# Mutating a minibinder against a hemerythrin-like protein

The target is a hemerythrin-like domain-containing protein from Rhodospirillales.

Target sequence: MSAPRRAPHAIGHPDIDRAHSALADVIGVLSAGYCDADLVDTQIKILERYVIEHFALEESLMFDSGYPDLAEHKALHQYFREKVRRLRAQWAETGHPDLHKSIAEDLSDWLSGHIESADRAYIPWILGTLTAE

Starting minibinder: MKKMTEKTAEKEFKKFQKEVKEELKENKAKMKKKASPDQYRALLKKNIIPLGIIIYFKYMTLMQKVKRSQ

Predicted starting complex, target first:
């Protein structure tokens, strides 16, 4: 039995918090039990586009704020993009019936950890309470 | 770093909006063909809101590039 889905923990930036909630929703669609390959493929494509634009916004905000660990944060984003790409390839090759739920759980776990650690670290810079010099 | 004018940003944004709308149209067609009516409503609801957010994100990113160029 799985717990009811909850919104990702807020980190204190309204636009980013809304974006994280929407990303969790996109990932959650994969757990809905749709077995048709075209529908799953469509949802993964939507996820991939969302990730591209969401990470681009975060990276742009970090860049403008002077966040010193931007390169390391970009590497974490690249890791997630590769994870999504690999899971899509695995789905296309195998089509295992429970794969959508496993993919959704794995991505949700990573996202939650990423938000609580890496994303939370850049927030003071974007809000202007810390600066580079 | 490549400079971004307001005119260029508007052109890129409109192109992006058109691309996203076309993808949604194609995705709706697949969903309607492949999903049950209940599945279709759930998929539509869960996909439209995030796509709107992506359009907003693209706008914000482009405007930040314009500000850097000014």
């Amino acid at each position: 039995m799985s717990a009811p889905r909850r919104a990702p923990h807020a980190i204190g930036h309204p636009d980013i918090d809304r974006a994280h909630s929407a990303l969790a929703d996109v990932i959650g669609v994969l757990s809905a039990g749709y077995c048709d390959a075209d529908l799953v493929d469509t949802q993964i494509k939507i996820l991939e586009r969302y990730v591209i634009e969401h990470f681009a916004l975060e990276e742009s905000l970090m860049f403008d704020s002077g966040y010193p660990d931007l390169a390391e944060h970009k590497a974490l984003h690249q890791y997630f993009r590769e994870k999504v790409r690999r899971l899509r390839a695995q789905w296309a090759e195998t089509g295992h019936p429970d794969l959508h739920k496993s993919i959704a759980e794995d991505l949700s776990d990573w996202l939650s950890g990423h938000i609580e650690s890496a994303d939370r670290a850049y927030i003071p810079w974007i809000l202007g309470t810390l600066t580079a010099e | 770093m490549k400079k971004m004018t307001e005119k260029t940003a508007e052109k890129e944004f409109k192109k992006f909006q058109k691309e996203v709308k076309e993808e949604l149209k194609e995705n709706k067609a697949k969903m309607k063909k492949k999903a049950s009516p209940d599945q279709y409503r759930a998929l539509l609801k869960k996909n439209i809101i995030p796509l709107g957010i992506i359009i907003y994100f693209k706008y914000m990113t482009l405007m930040q590039k314009v500000k850097r160029s000014q």

None of these binders was made or tested, and all structures and binding effects are computed predictions.

## 1. K30W/L43D

Carrying K30W/L43D, the binder was predicted to attach less firmly and had no reliable pose, so the starting design remained the running best. Binder K30 had sat near the like-charged target K45, while L43 had packed against target Y34 and Q43. Burying an aspartate there may have cost more than removing the repulsion saved.

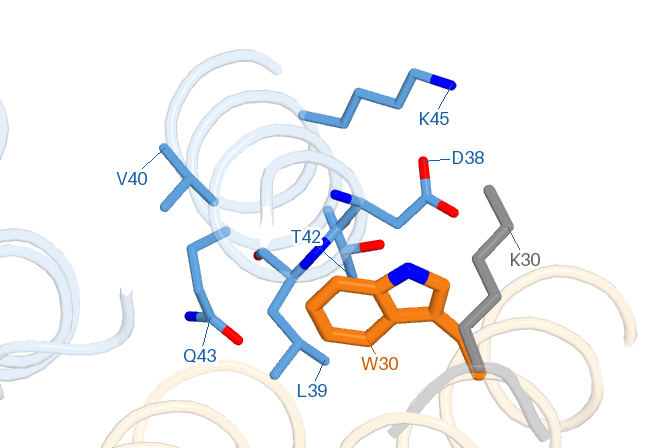
K30W overlaid on the earlier pose near target D38, T42 and K45, with the old side chain gray, the new one orange and target residues blue. Dashes in these pictures mark polar contacts in a single prediction; the description keeps to bonds found in a majority of the models.

## 2. L51M/I54E/T61I

Relative to the running best, L51M/I54E/T61I seemed to strongly disfavor complex formation in a prediction that gave no dependable pose. Binder L51 and T61 had only grazed the target, but I54 had rested on target R49, Y50 and E53. A glutamate in that sheltered spot, beside the acidic E53, was the likeliest culprit.

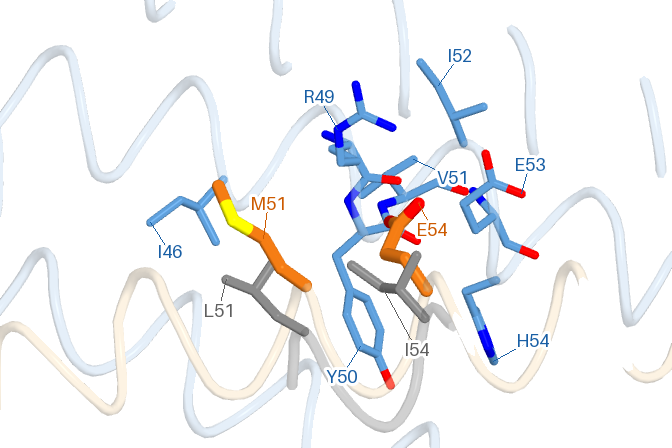
I54E and L51M overlaid on the earlier pose near target I46, R49, Y50 and E53.

## 3. N47G/K58Y

The substitution set N47G/K58Y fell far below the running best in predicted binding, and its placement was uncertain. Binder N47 had hydrogen-bonded to target Q43 and packed on target I46, whereas K58 had just brushed target E53. Glycine offered no side chain for either contact and may also have loosened the second helix.

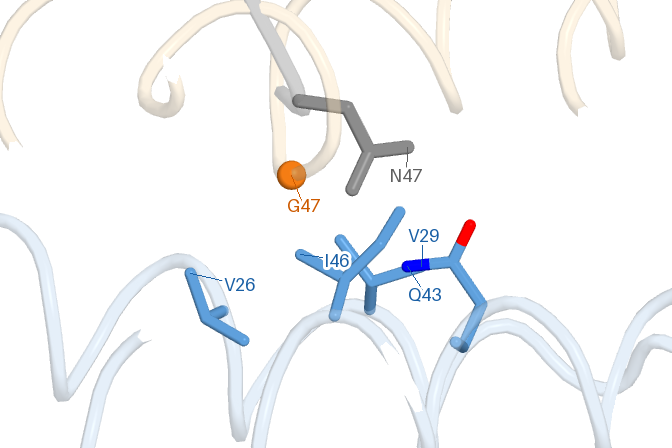
N47G overlaid on the earlier pose near target Q43 and I46.

## 4. K34G/F57Y/K58A

The K34G/F57Y/K58A variant was predicted to lose much of its affinity, with no trustworthy pose. Two lysines went, including binder K34, which had formed salt bridges with target D36 and D38. Binder F57 had fitted among target A19, E53, H54 and L57, where an added hydroxyl might have lacked room.

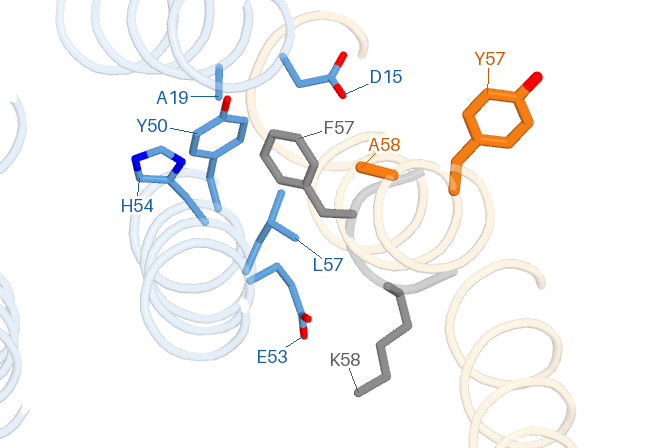
F57Y and K58A overlaid on the earlier pose near target A19, E53, H54 and L57.

## 5. M31N/K46H/N47F

M31N/K46H/N47F was likely a major setback, according to a prediction that could not settle the complex. Binder M31 had touched target L39, K46 had paired with target D25, and N47 had hydrogen-bonded to target Q43. All three contacts were at risk, and phenylalanine may have been too bulky for the asparagine's place.

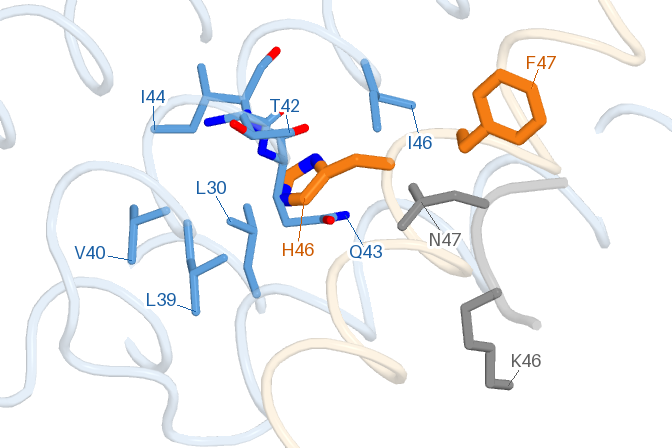
N47F and K46H overlaid on the earlier pose near target T42, Q43 and I46.

## 6. E23P/L51E

With E23P/L51E, the binder was expected to attach far less firmly, and no convincing pose emerged. Binder E23 had formed a salt bridge with target R49, and L51 had skimmed target I46. Proline probably disturbed the first helix, while the new charge at 51 may have upset the binder's own packing.

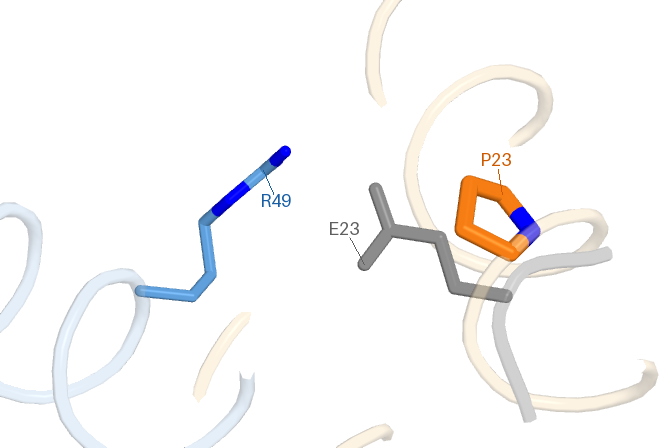
Close-up of E23P beside target R49.

## 7. F57Y/Q64K/R68H

Against the running best, F57Y/Q64K/R68H appeared to heavily disfavor the modelled complex, leaving its geometry unclear. Binder Q64 and R68 had both hydrogen-bonded to target S60, and R68 had also engaged target F63 and D64, a long reach for histidine. F57Y had now appeared in two large losses, making it suspect, though it was never tried alone.

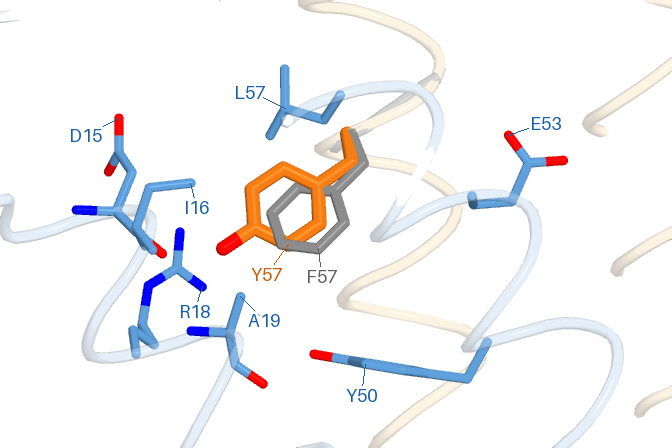
F57Y overlaid on the earlier pose near target A19, Y50, E53 and L57.

## 8. K46I/I49E/F57Q

The set K46I/I49E/F57Q far outperformed the starting design in predicted binding and became the running best. Binder Q57 kept the phenylalanine's packing against target E53, H54 and L57, gave up A19, and added a hydrogen bond to H54. A flexible amide plausibly suited this partly polar pocket better than a rigid ring.

Binder I46 still packed on target V29 without the old salt bridge to D25, and position 49 made no steady contact before or after. The new hydrogen bond was an appealing explanation, but the three mutations shared the credit.

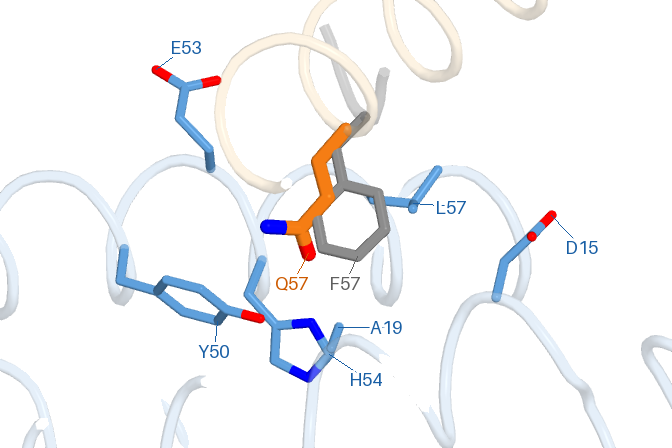
Close-up of F57Q among target A19, E53, H54 and L57.

## 9. E19K/E23I/Q64D

The E19K/E23I/Q64D variant was expected to lose affinity sharply and had no credible pose. Two binder glutamates near target R49 disappeared, one becoming a potentially repulsive lysine. Binder Q64, which had contacted target S60 and L61, became an acid near the target's own D64. Charge mismatch at either end could have explained the loss.

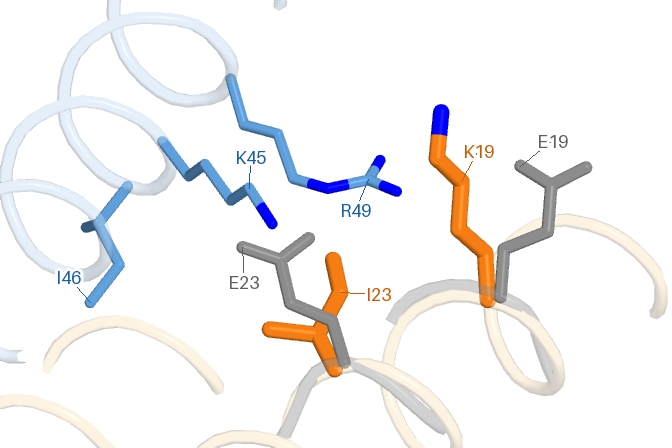
E23I and E19K overlaid on the earlier pose near target K45, I46 and R49.

## 10. I54M/K58R/T61I

I54M/K58R/T61I was likely an improvement in computed binding, and it became the running best. Binder M54 covered target R49, Y50 and E53 as isoleucine had, and R58 preserved the salt bridge to target E53. Binder I61 packed against target A56 and L57, which threonine had hardly reached.

That added hydrophobic contact may have helped, though its share was not isolated. T61I had also been in variant 2, showing how one mutation can be masked by its companions.

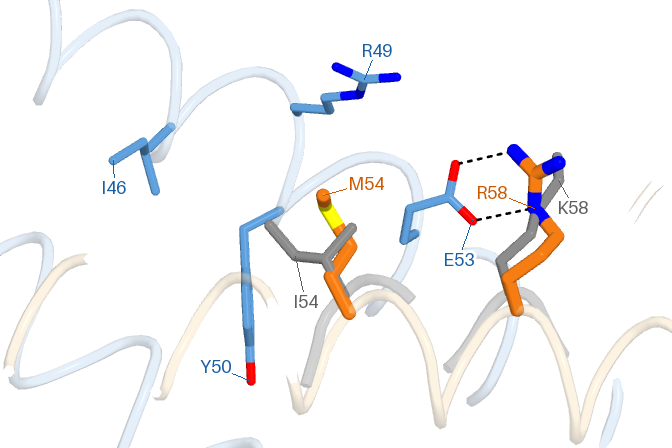
Close-up of I54M and K58R with target R49, Y50 and E53.

## 11. P50A/I53L

Carrying P50A/I53L, the binder was predicted to attach more firmly, and this became the running best. Both side chains touched fewer target residues: binder A50 kept Y50 but lost A22 and V26, and L53 kept R18 but lost A19 and Y50.

Elsewhere, binder L43 reached target V29, N47 regained its hydrogen bond to target Q43, and E49 formed a salt bridge with target R18. Removing a proline may have let the second helix settle better along the target.

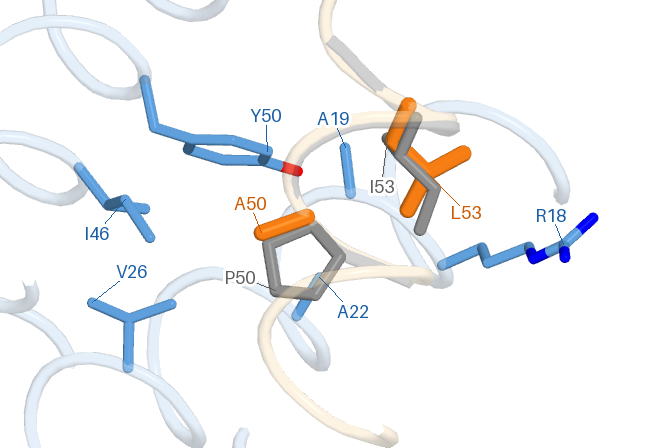
Close-up of I53L and P50A with target R18, A22, V26 and Y50.

## 12. L43V/Q64A

Relative to the running best, L43V/Q64A seemed to leave predicted complex formation unaffected and was not kept. Binder V43 still packed on target V29 and Y34, exchanging Q43 for L39. Alanine at 64 lost the hydrogen bond to target S60, which therefore looked dispensable.

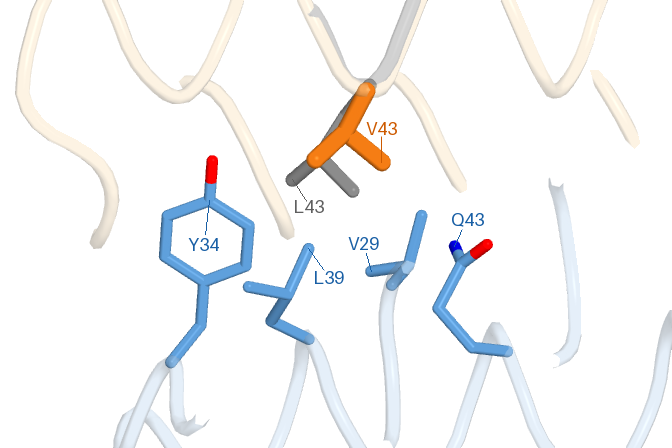
Close-up of L43V with target V29, Y34, L39 and Q43.

## 13. A42E/Y56R

The pair A42E/Y56R roughly matched the running best in modelled binding and was set aside. Binder R56 replaced the tyrosine's packing and hydrogen bond to target D15 with a salt bridge, apparently an even trade. Position 42 went from grazing target Y34 to no lasting contact.

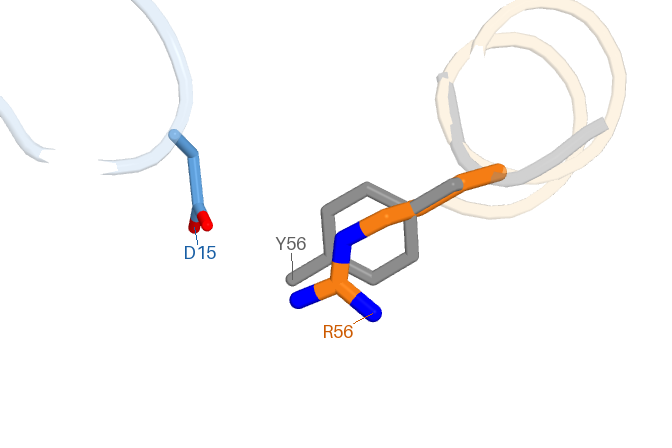
Close-up of Y56R beside target D15.

## 14. Y56A/I61F

The Y56A/I61F variant was predicted to keep about the same affinity, so the running best stood. Binder A56 let go of target D15, while F61 added target S60 to its packing on A56 and L57. Either the D15 contact mattered little or the larger ring compensated.

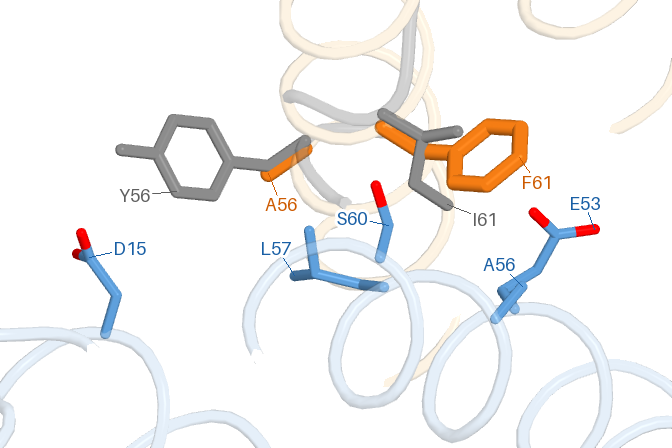
Close-up of I61F and Y56A with target D15, A56, L57 and S60.

## 15. I46K/I61T/Q64R

I46K/I61T/Q64R was likely a wash in predicted binding and was not adopted. Two binder positions reverted: K46 kept target V29 but lost D25 and V26, and T61 drew back from target A56 and L57. Binder R64 packed on target L61 and formed a salt bridge with target D64, possibly offsetting those losses.

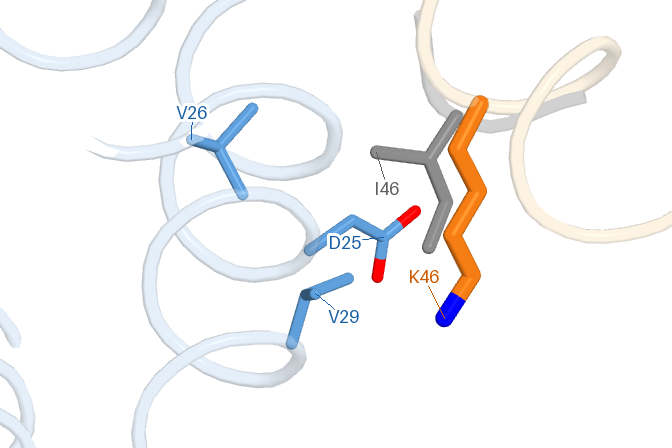
Close-up of I46K with target D25, V26 and V29.

## 16. F16H/A35L

With F16H/A35L, the binder was expected to attach about as firmly, and the running best stayed. Binder H16 lay against target E53 as phenylalanine had. The loop residue L35 gained packing on target Y34 and L39, but binder L43 lost Y34, so contact may simply have been redistributed.

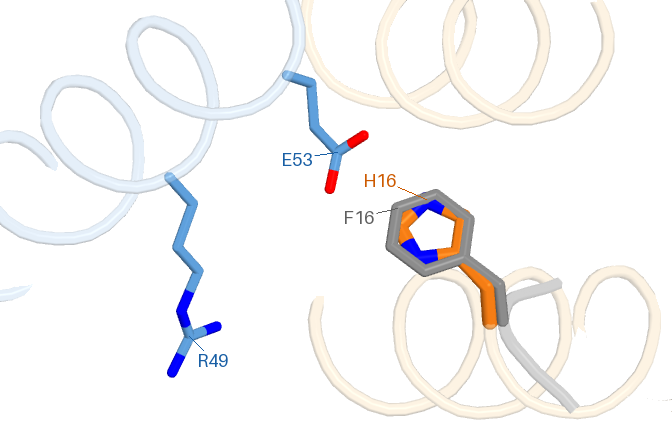
Close-up of F16H with target R49 and E53.

## 17. E23Q/L53A

Compared with the running best, E23Q/L53A appeared to leave the computed binding unchanged and was not retained. Binder Q23 hydrogen-bonded to target R49, while binder E19 took over the salt bridge. Binder A53 touched target Y50 instead of R18, suggesting that a large side chain was unnecessary there.

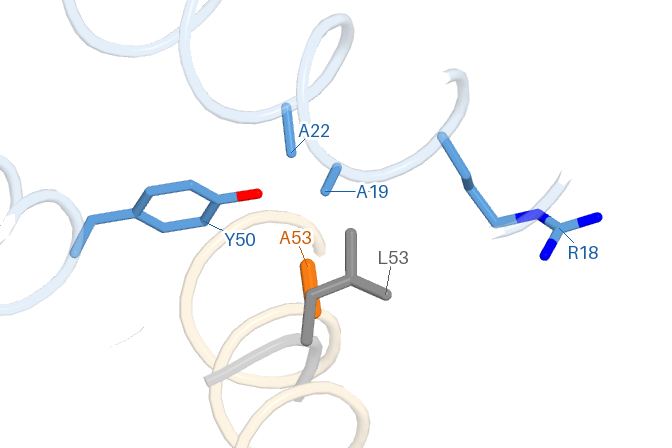
Close-up of L53A with target R18, A19, A22 and Y50.

## 18. E23I/K30F

The set E23I/K30F was predicted to be about level with the running best, which remained in place. Binder I23 packed on target R49 without a salt bridge, and F30 contacted target D38 as well as T42. This tolerance pointed toward E19K or Q64D in variant 9 and L43D in variant 1, although the backgrounds differed.

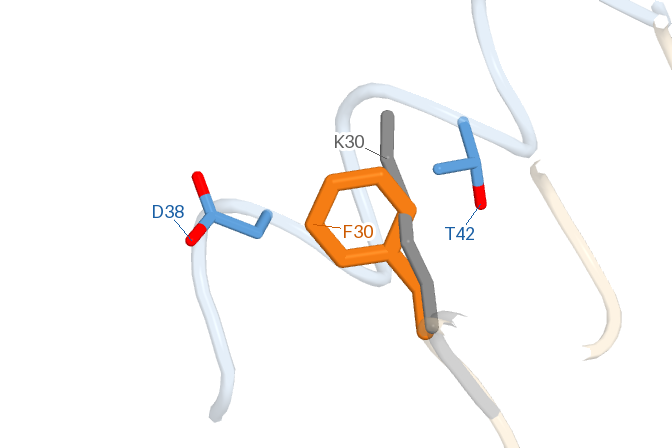
Close-up of K30F with target D38 and T42.

## 19. K30H/L43I/A50T

The K30H/L43I/A50T variant was predicted to lose affinity and was discarded. Binder H30 shifted from target T42 to D38, I43 lost target Q43, and T50 added target V26. Binder E49 left target R18 and approached the like-charged D25, but that also happened in neutral variants 15 and 17. The contacts did not clearly explain the drop, though two β-branched residues may have strained the helix.

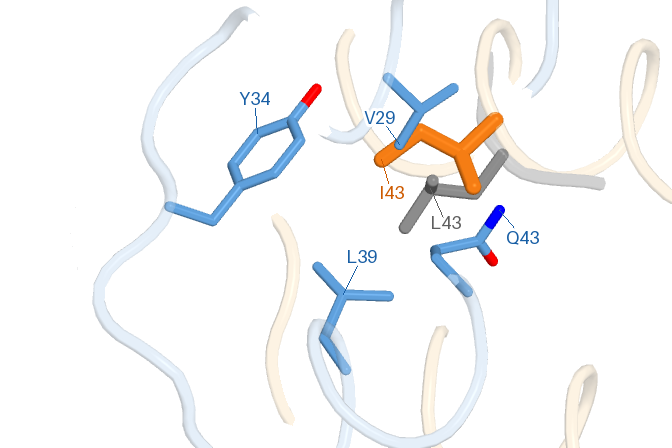
Close-up of L43I with target V29, Y34, L39 and Q43.

## The final design

Variant 11 was the best overall, with a confidently modelled interface and far better predicted binding than the start. It carried K46I/I49E/P50A/I53L/I54M/F57Q/K58R/T61I, all in the second helix.

Final sequence: MKKMTEKTAEKEFKKFQKEVKEELKENKAKMKKKASPDQYRALLKINIEALGLMIYQRYMILMQKVKRSQ

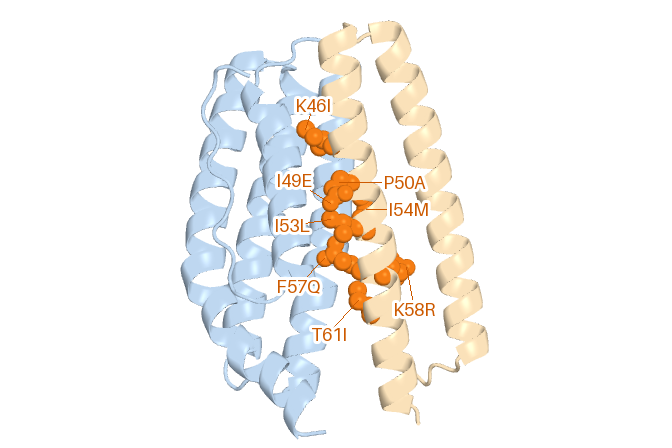
The final complex, with the target pale blue, the binder pale orange and the side chains changed from the start as orange spheres.

## What the predictions favor

The predictions favored a proline-free second helix carrying most of the interface. Its hydrophobic anchors were binder leucine or valine at 43, against target V29 and Y34, and methionine or isoleucine at 54, against target Y50. Isoleucines at 46 and 61 added packing but were replaceable, and alanine sufficed at 50.

The favored polar residues were binder N47 for target Q43, Q57 for target H54 and Y50, and a basic residue at 58 for target E53. Binder K34 and R68 held the two ends through target D38 and D64. Binder positions 16, 23, 30, 53, 56 and 64 tolerated some variation.

The predictions argued against acids at binder 43, 54 and 64, lysine at 19, tyrosine at 57, and glycine or proline within the helices. Because every variant combined mutations, these preferences remain inferences.